# Fitting a minibinder to a 4Fe-4S dicluster protein

A proline, set in a loop between a cysteine and an asparagine, marks this site on a 4Fe-4S dicluster domain-containing protein from the Terrabacteria group. Facing it is a helical minibinder of 81 residues.

Target sequence: MYYVTVDIDLCEACGDCVATCPNDAFVMSETDGKEHAEFVGDDDCIGCESCVAVCPTGALTLVEM

Starting binder: SSPKEIKAALKEKVKPVKKEIFDAFDNEDAQKVVDIVLNVAGTPKNAIIASSLVAAEKAEEDMEKARKVNKEAVKKLKALG

Here is the predicted structure of the unmutated complex.
């Protein structure tokens, strides 16, 4: 089972991970007035790392459980 | 445009050339992937997304190859833009 963490401090809110995810595992969200990607694909992530690859700042980390 | 609109547009743009991109993944030819996705996506930024969309589909066949080749292709594309 896989999931992805998002470092809100590094995230530029570009939406590239949302655009690339084959299973729509991300949404754009807001925390304390800052827009960022949020991982919502707890059961849908296949571990392909495409979201990590597209991220311009390295804000995303794939985690295997 | 929203990320979901970008995804839909790029999925349509890659559809006619998806087999050629898959063949490039199979040959581990990251430069060929770059050439194809730049042509259809128009910009390095959109090409990175397009390459990674197809890599996610390729991962169903071969996760290791999809990750390896796309990582190299994205590195080349980031150097352009």
């Amino acid at each position: 089972m896989y999931y992805v963490t998002v470092d809100i401090d590094l995230c530029e809110a570009c939406g590239d991970c949302v655009a690339t995810c084959p299973n729509d595992a991300f949404v754009m969200s807001e925390t304390d007035g800052k827009e960022h990607a949020e991982f919502v694909g707890d059961d849908d992530c296949i571990g392909c790392e495409s979201c990590v690859a597209v991220c311009p700042t390295g804000a995303l980390t794939l985690v295997e459980m | 445009s929203s990320p979901k609109e970008i995804k839909a547009a790029l999925k349509e743009k890659v559809k006619p050339v998806k087999k050629e991109i898959f063949d490039a993944f199979d040959n581990e030819d990251a430069q060929k992937v770059v050439d194809i996705v730049l042509n259809v996506a128009g910009t390095p930024k959109n090409a990175i997304i397009a390459s990674s969309l197809v890599a996610a589909e390729k991962a169903e066949e071969d996760m290791e190859k999809a990750r390896k080749v796309n990582k190299e292709a994205v590195k080349k594309l980031k150097a352009l833009g």

Every structure and binding outcome here is a computer prediction, and none has been measured. Each mutant is made from, and compared with, the best design so far, called the working design.

## Helices 1 and 4 against the target's helices

Problem: Is predicted binding better after P3Q+I49N+L53F, or not?

Solution: It is far worse. In the starting binder, P3 on helix 1 rests against the target's G15, V18 and A19. On helix 4, I49 covers the target's D16, A19 and T20, and L53 also meets T20. The mutant cannot be placed reliably. Making two nonpolar contacts polar may be the trouble, but no change is tested alone.

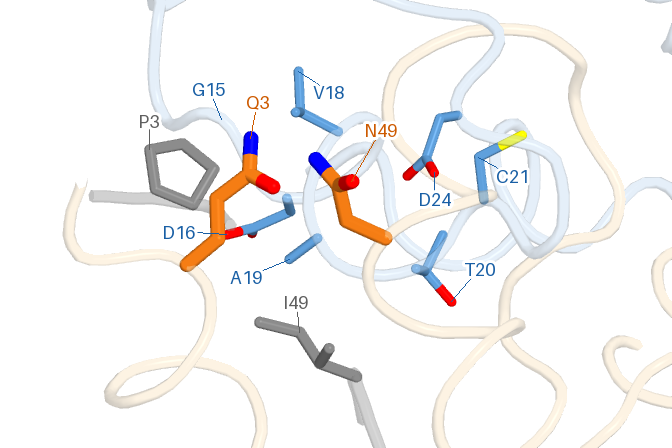
P3Q and I49N near the target's G15, D16, V18, A19 and T20, with old side chains gray, new ones orange and target residues blue. In every panel, a dashed line is a polar contact in that particular model; the description keeps to bonds found in a majority of the models.

Problem: Does S52T weaken or strengthen the modelled grip?

Solution: It weakens it. The binder's S52, on helix 4, touches the target's S50 and hydrogen bonds to it through the backbone. Threonine still bonds to S50 and reaches the target's P22, but the binder shifts and its L53 loses hold of T20. The extra methyl group may crowd this spot.

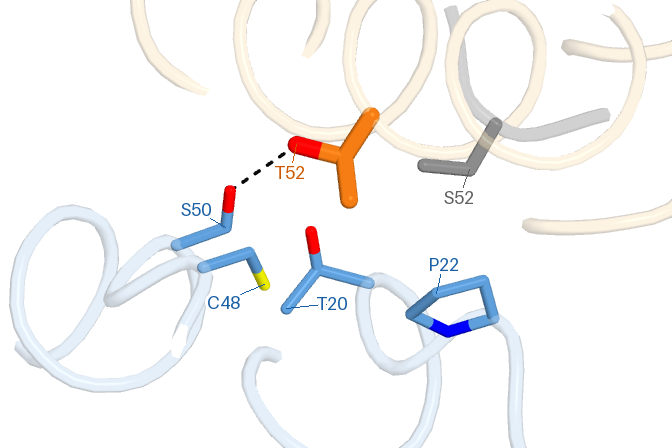
S52T beside the target's T20, P22, C48 and S50.

Problem: Is P3G+I49N+A55G expected to make the binder stickier?

Solution: No, far less sticky, with no dependable bound position. The changes remove the nonpolar side chains of the binder's P3 and I49, and put a flexible glycine into helix 4 where A55 grazes the target's S50. I49N now appears in two large losses, which makes it a suspect without proving the case.

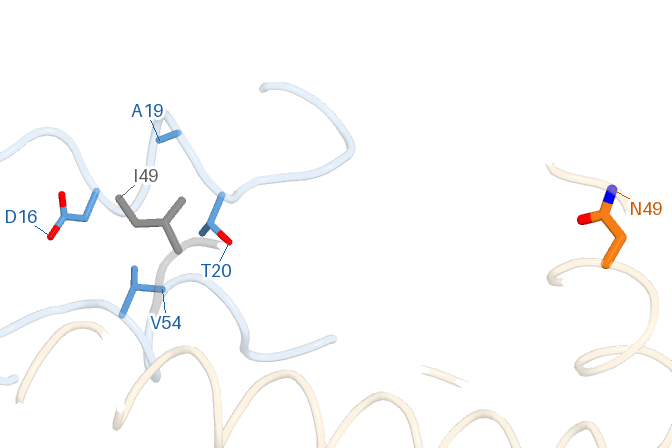
I49N among the target's D16, A19, T20 and V54.

Problem: Does the K45A mutant retain less predicted affinity than the working design?

Solution: Yes, far less. The binder's K45, on helix 4, forms a salt bridge with the target's D16. Alanine has neither the charge nor the reach, and the docking becomes uncertain, suggesting that this pair anchors the helix.

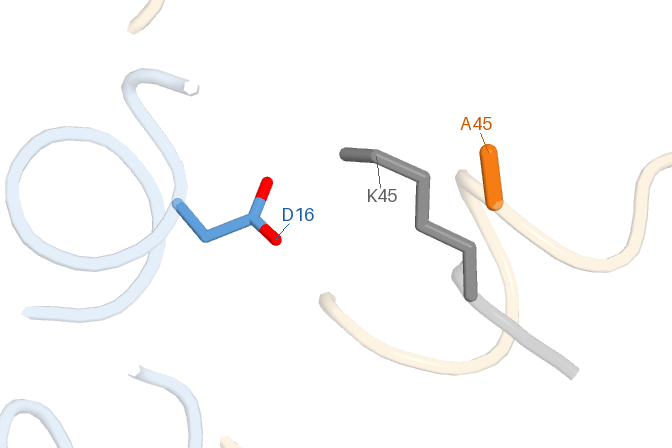
K45A opposite the target's D16.

Problem: Is computed binding better after L53E, or not?

Solution: It is much worse. The binder's L53 lies against the target's T20 and makes a backbone hydrogen bond to it. With glutamate, no convincing complex forms, perhaps because a negative charge is costly to bury against an already acidic target.

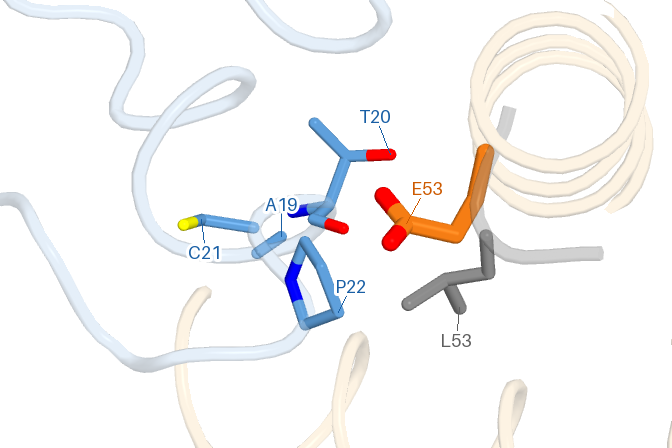
L53E beside the target's A19, T20, C21 and P22.

Problem: Would you expect S52A to weaken or strengthen the grip?

Solution: It is predicted to weaken it greatly, leaving the binder without a settled position. Alanine could in principle keep the backbone bond to the target's S50, so the contacts do not fully explain this. Since threonine also loses, though by less, both the hydroxyl and the small size of serine may matter.

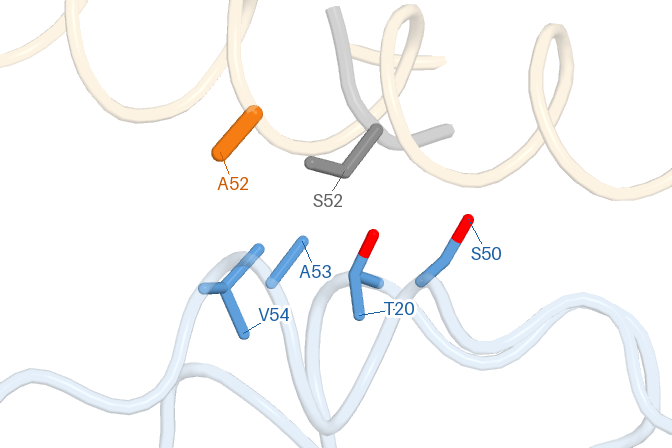
S52A near the target's T20, S50, A53 and V54.

## Helix 3 and the margins of the interface

Problem: Is V37L likely to make the binder stickier?

Solution: Yes, the prediction is stickier, and V37L enters the working design. Neither valine nor leucine at this helix 3 position keeps steady contact with the target. Leucine might improve the binder's own packing, but the contacts offer no explanation.

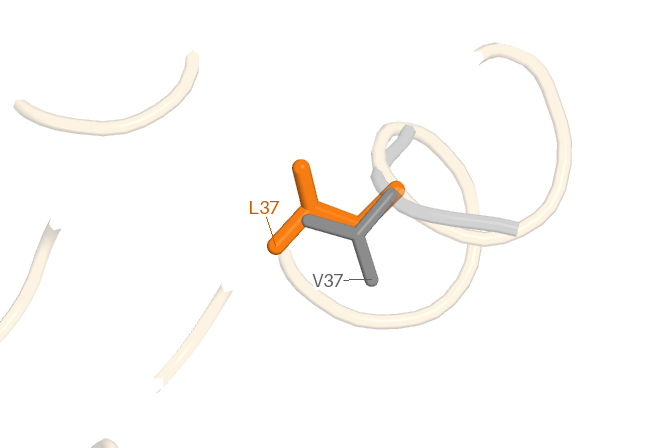
V37L, with no target residue near enough to show.

Problem: Does E60F+K71D+K78M retain less computed affinity than the working design?

Solution: Yes, far less, and its placement is unreliable. Beforehand, the binder's E60 only brushes the target's I46, and K71 has no lasting partner. K78, on helix 5, hydrogen bonds to the target's backbone at A53 and C55, which methionine's side chain cannot do. That loss is a plausible cause, although the other changes may contribute.

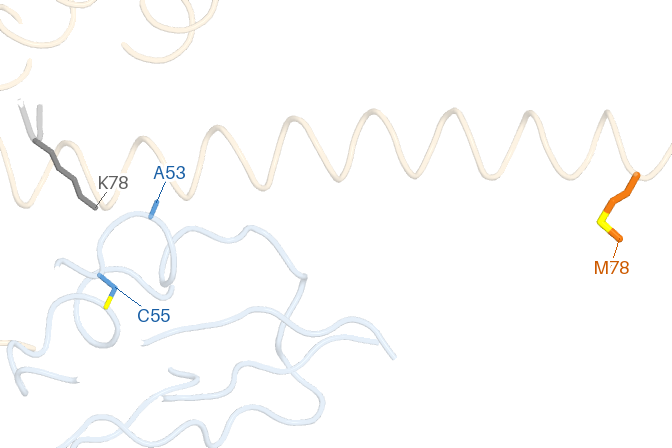
K78M beside the target's A53 and C55.

## Helix 4 near the target's P22, I46 and S50

Problem: Is modelled binding better after I48L+A56E+R67H, or not?

Solution: It is worse. The binder's R67, on helix 5, forms a salt bridge with the target's E49 and bonds to the backbone of G47, whereas the shorter histidine only touches I46. As the binder shifts, L48 adds the target's S50 and A53 to its V54 contact, and E56 keeps P22 but loses C48. The lost polar bonds may outweigh the new packing, though the changes cannot be separated.

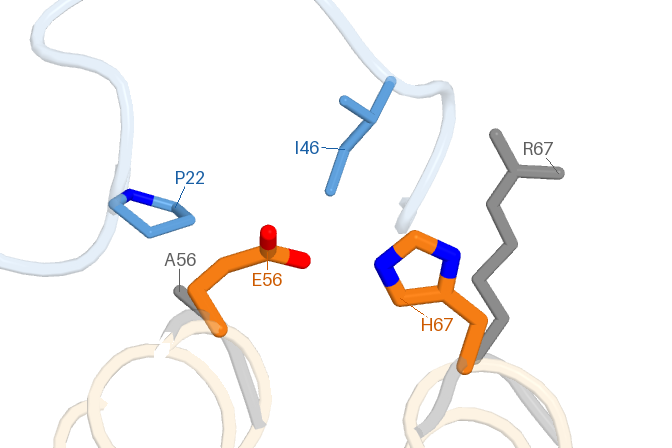
R67H and A56E near the target's P22 and I46.

Problem: Does A56H weaken or strengthen the predicted grip?

Solution: It strengthens it, and the change is kept. The binder's A56 touches the target's P22 and C48, while histidine lies against P22 and I46 and hydrogen bonds to N23. The binder resettles, gaining contacts through K45 and I48 and giving up some through P3 and I49. A ring that can both pack and hydrogen bond seems to suit these target loops.

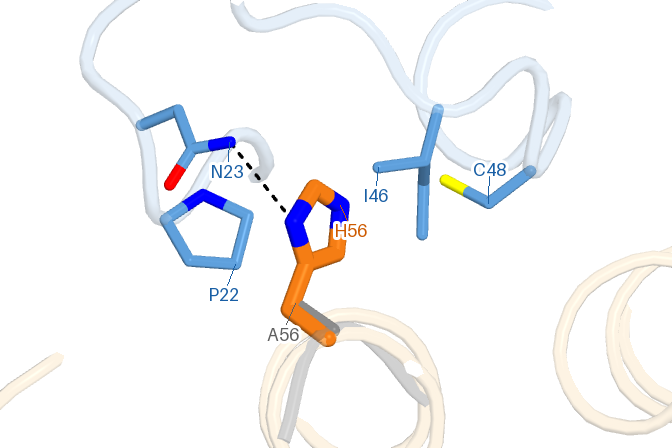
A56H among the target's P22, N23, I46 and C48.

Problem: Is A55E expected to make the binder stickier?

Solution: No, much less sticky. The binder's A55 now just skims the target's I46, and glutamate there leaves no trustworthy docking. Its bulk, its charge or both may be unwelcome beside that nonpolar residue.

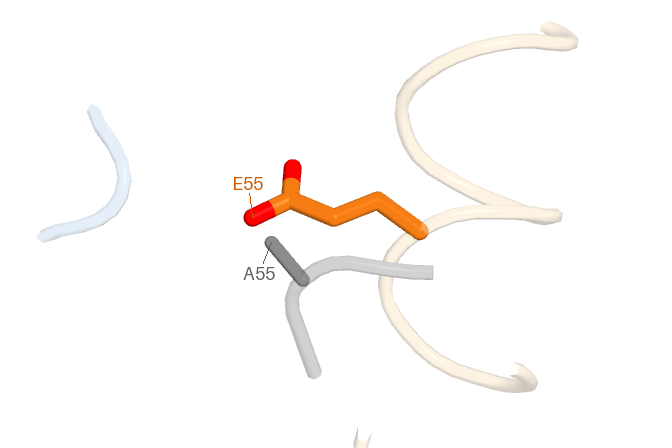
A55E, with no target residue close enough to draw.

Problem: Does I48L alone retain less predicted affinity than the working design?

Solution: Yes, far less. The binder's I48 now spans the target's S50, A53 and V54. Leucine reaches only S50, and a new hydrogen bond from the binder's S52 to S50 does not compensate. Leucine does reach all three in the earlier triple mutant, so its fit probably depends on its surroundings.

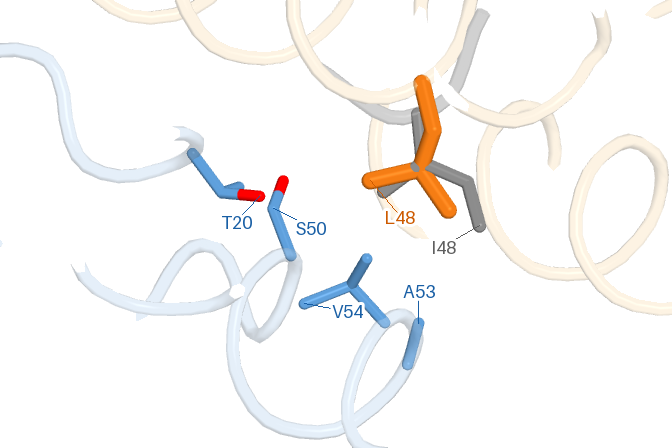
I48L facing the target's T20, S50, A53 and V54.

## The target's loops around D24 and E49

Problem: Is computed binding better after K7R, or not?

Solution: Far better, and K7R joins the working design. On helix 1, the binder's K7 touches the target's A19, bonds to the backbone of C21 and forms a salt bridge with D24. Arginine keeps all of this, adds hydrogen bonds to the backbone of V18 and A19, and leans on C21 and P22. Its broad guanidinium group can serve several carbonyl oxygens at once, which probably explains the gain.

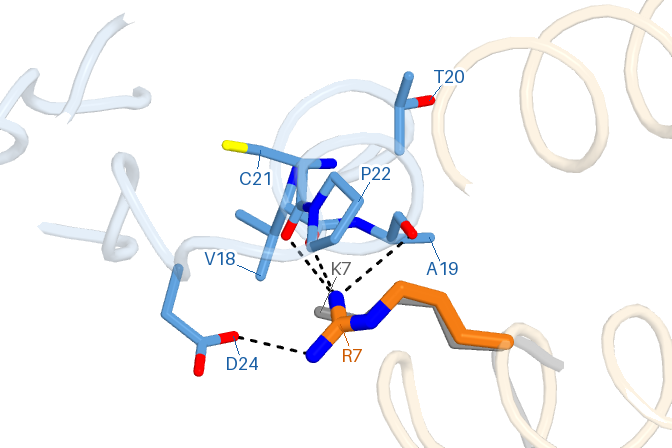
K7R beside the target's V18, A19, C21, P22 and D24.

Problem: Would N70I weaken or strengthen the modelled grip?

Solution: It weakens it. The binder's N70, on helix 5, hydrogen bonds to the target's S50 and the backbone of C48. Isoleucine merely rests on C48, and the binder's R7 also loses its bond to A19. This position appears to need a polar side chain.

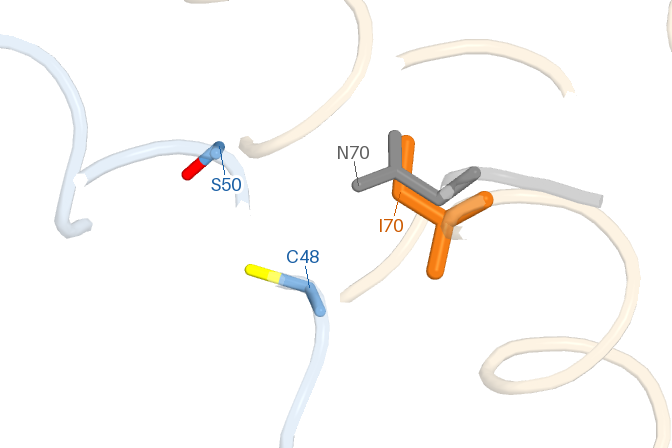
N70I next to the target's C48 and S50.

Problem: Is L53I+M63E+K71R likely to make the binder stickier?

Solution: Yes, it is predicted to be stickier, and all three changes are kept. The binder's K71, on helix 5, by now forms a salt bridge with the target's E49. Arginine preserves this and adds a bond to the backbone of G47. The binder's E63 touches the target's I46 as methionine does, while I53 meets P22 more lightly than leucine. K71R is a tempting explanation, but no mutant isolates it.

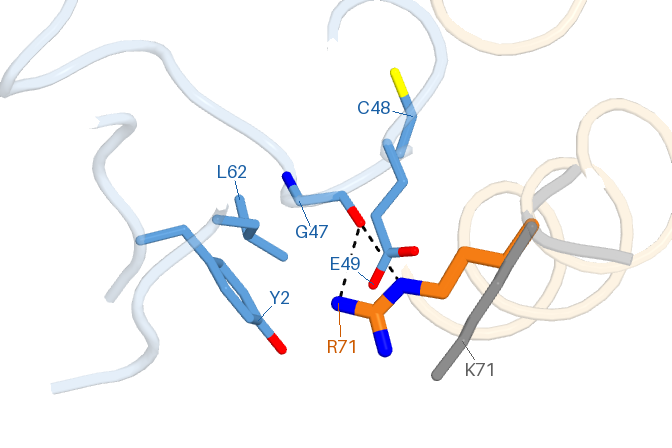
K71R near the target's Y2, G47, C48, E49 and L62.

Problem: Does the A55L mutant retain less computed affinity than the working design?

Solution: Yes, far less. Where alanine hardly reaches the target's I46, leucine presses on I46 and C48. Meanwhile the binder's R7 loses its bond to A19, and N70 loses its packing against C48. Together with A55E, this suggests that a bulky residue here disturbs the wider fit.

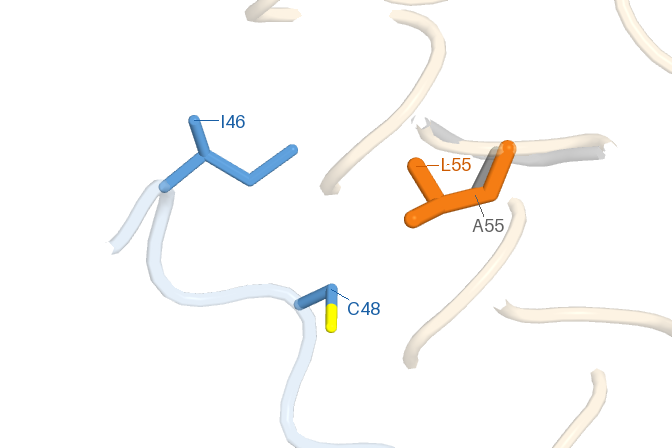
A55L against the target's I46 and C48.

## The whole interface

The best design carries K7R+V37L+L53I+A56H+M63E+K71R. It is predicted to bind far better than the starting binder, with a confidently modelled interface.

Final binder: SSPKEIRAALKEKVKPVKKEIFDAFDNEDAQKVVDILLNVAGTPKNAIIASSIVAHEKAEEDEEKARKVNREAVKKLKALG

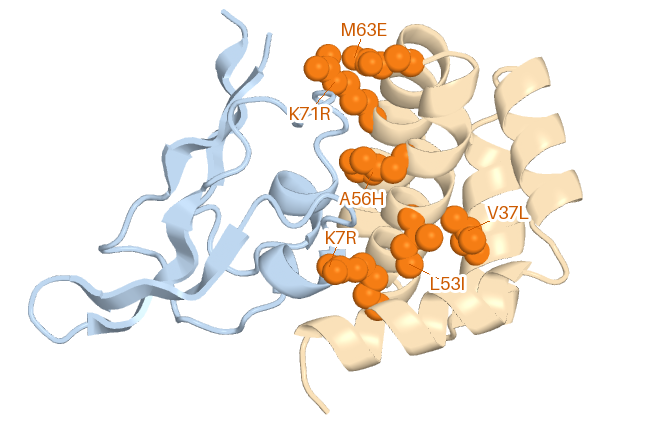
The final complex, with the target pale blue, the binder pale orange and side chains that differ from the start as orange spheres.

The predictions favor long, positive binder side chains facing the target's acids and backbone: R7 at D24 and the V18 to C21 stretch, K45 at D16, and R71 at E49 and G47. The binder's R67 and K78 also bond to target backbone, though neither is tested alone.

Between these, they favor a close fit. The binder's I48 lies over the target's S50, A53 and V54, nonpolar I49 over A19 and T20, and the H56 ring against P22, I46 and C48, its bond to N23 absent from the final model. Small, polar S52 and N70 supply hydrogen bonds, and L37 helps without steady target contact.

On the binder, the predictions argue against removing the charge at 45, swapping isoleucine for leucine at 48, trimming or branching serine at 52, placing an acid at 53, enlarging alanine at 55, or making 70 nonpolar.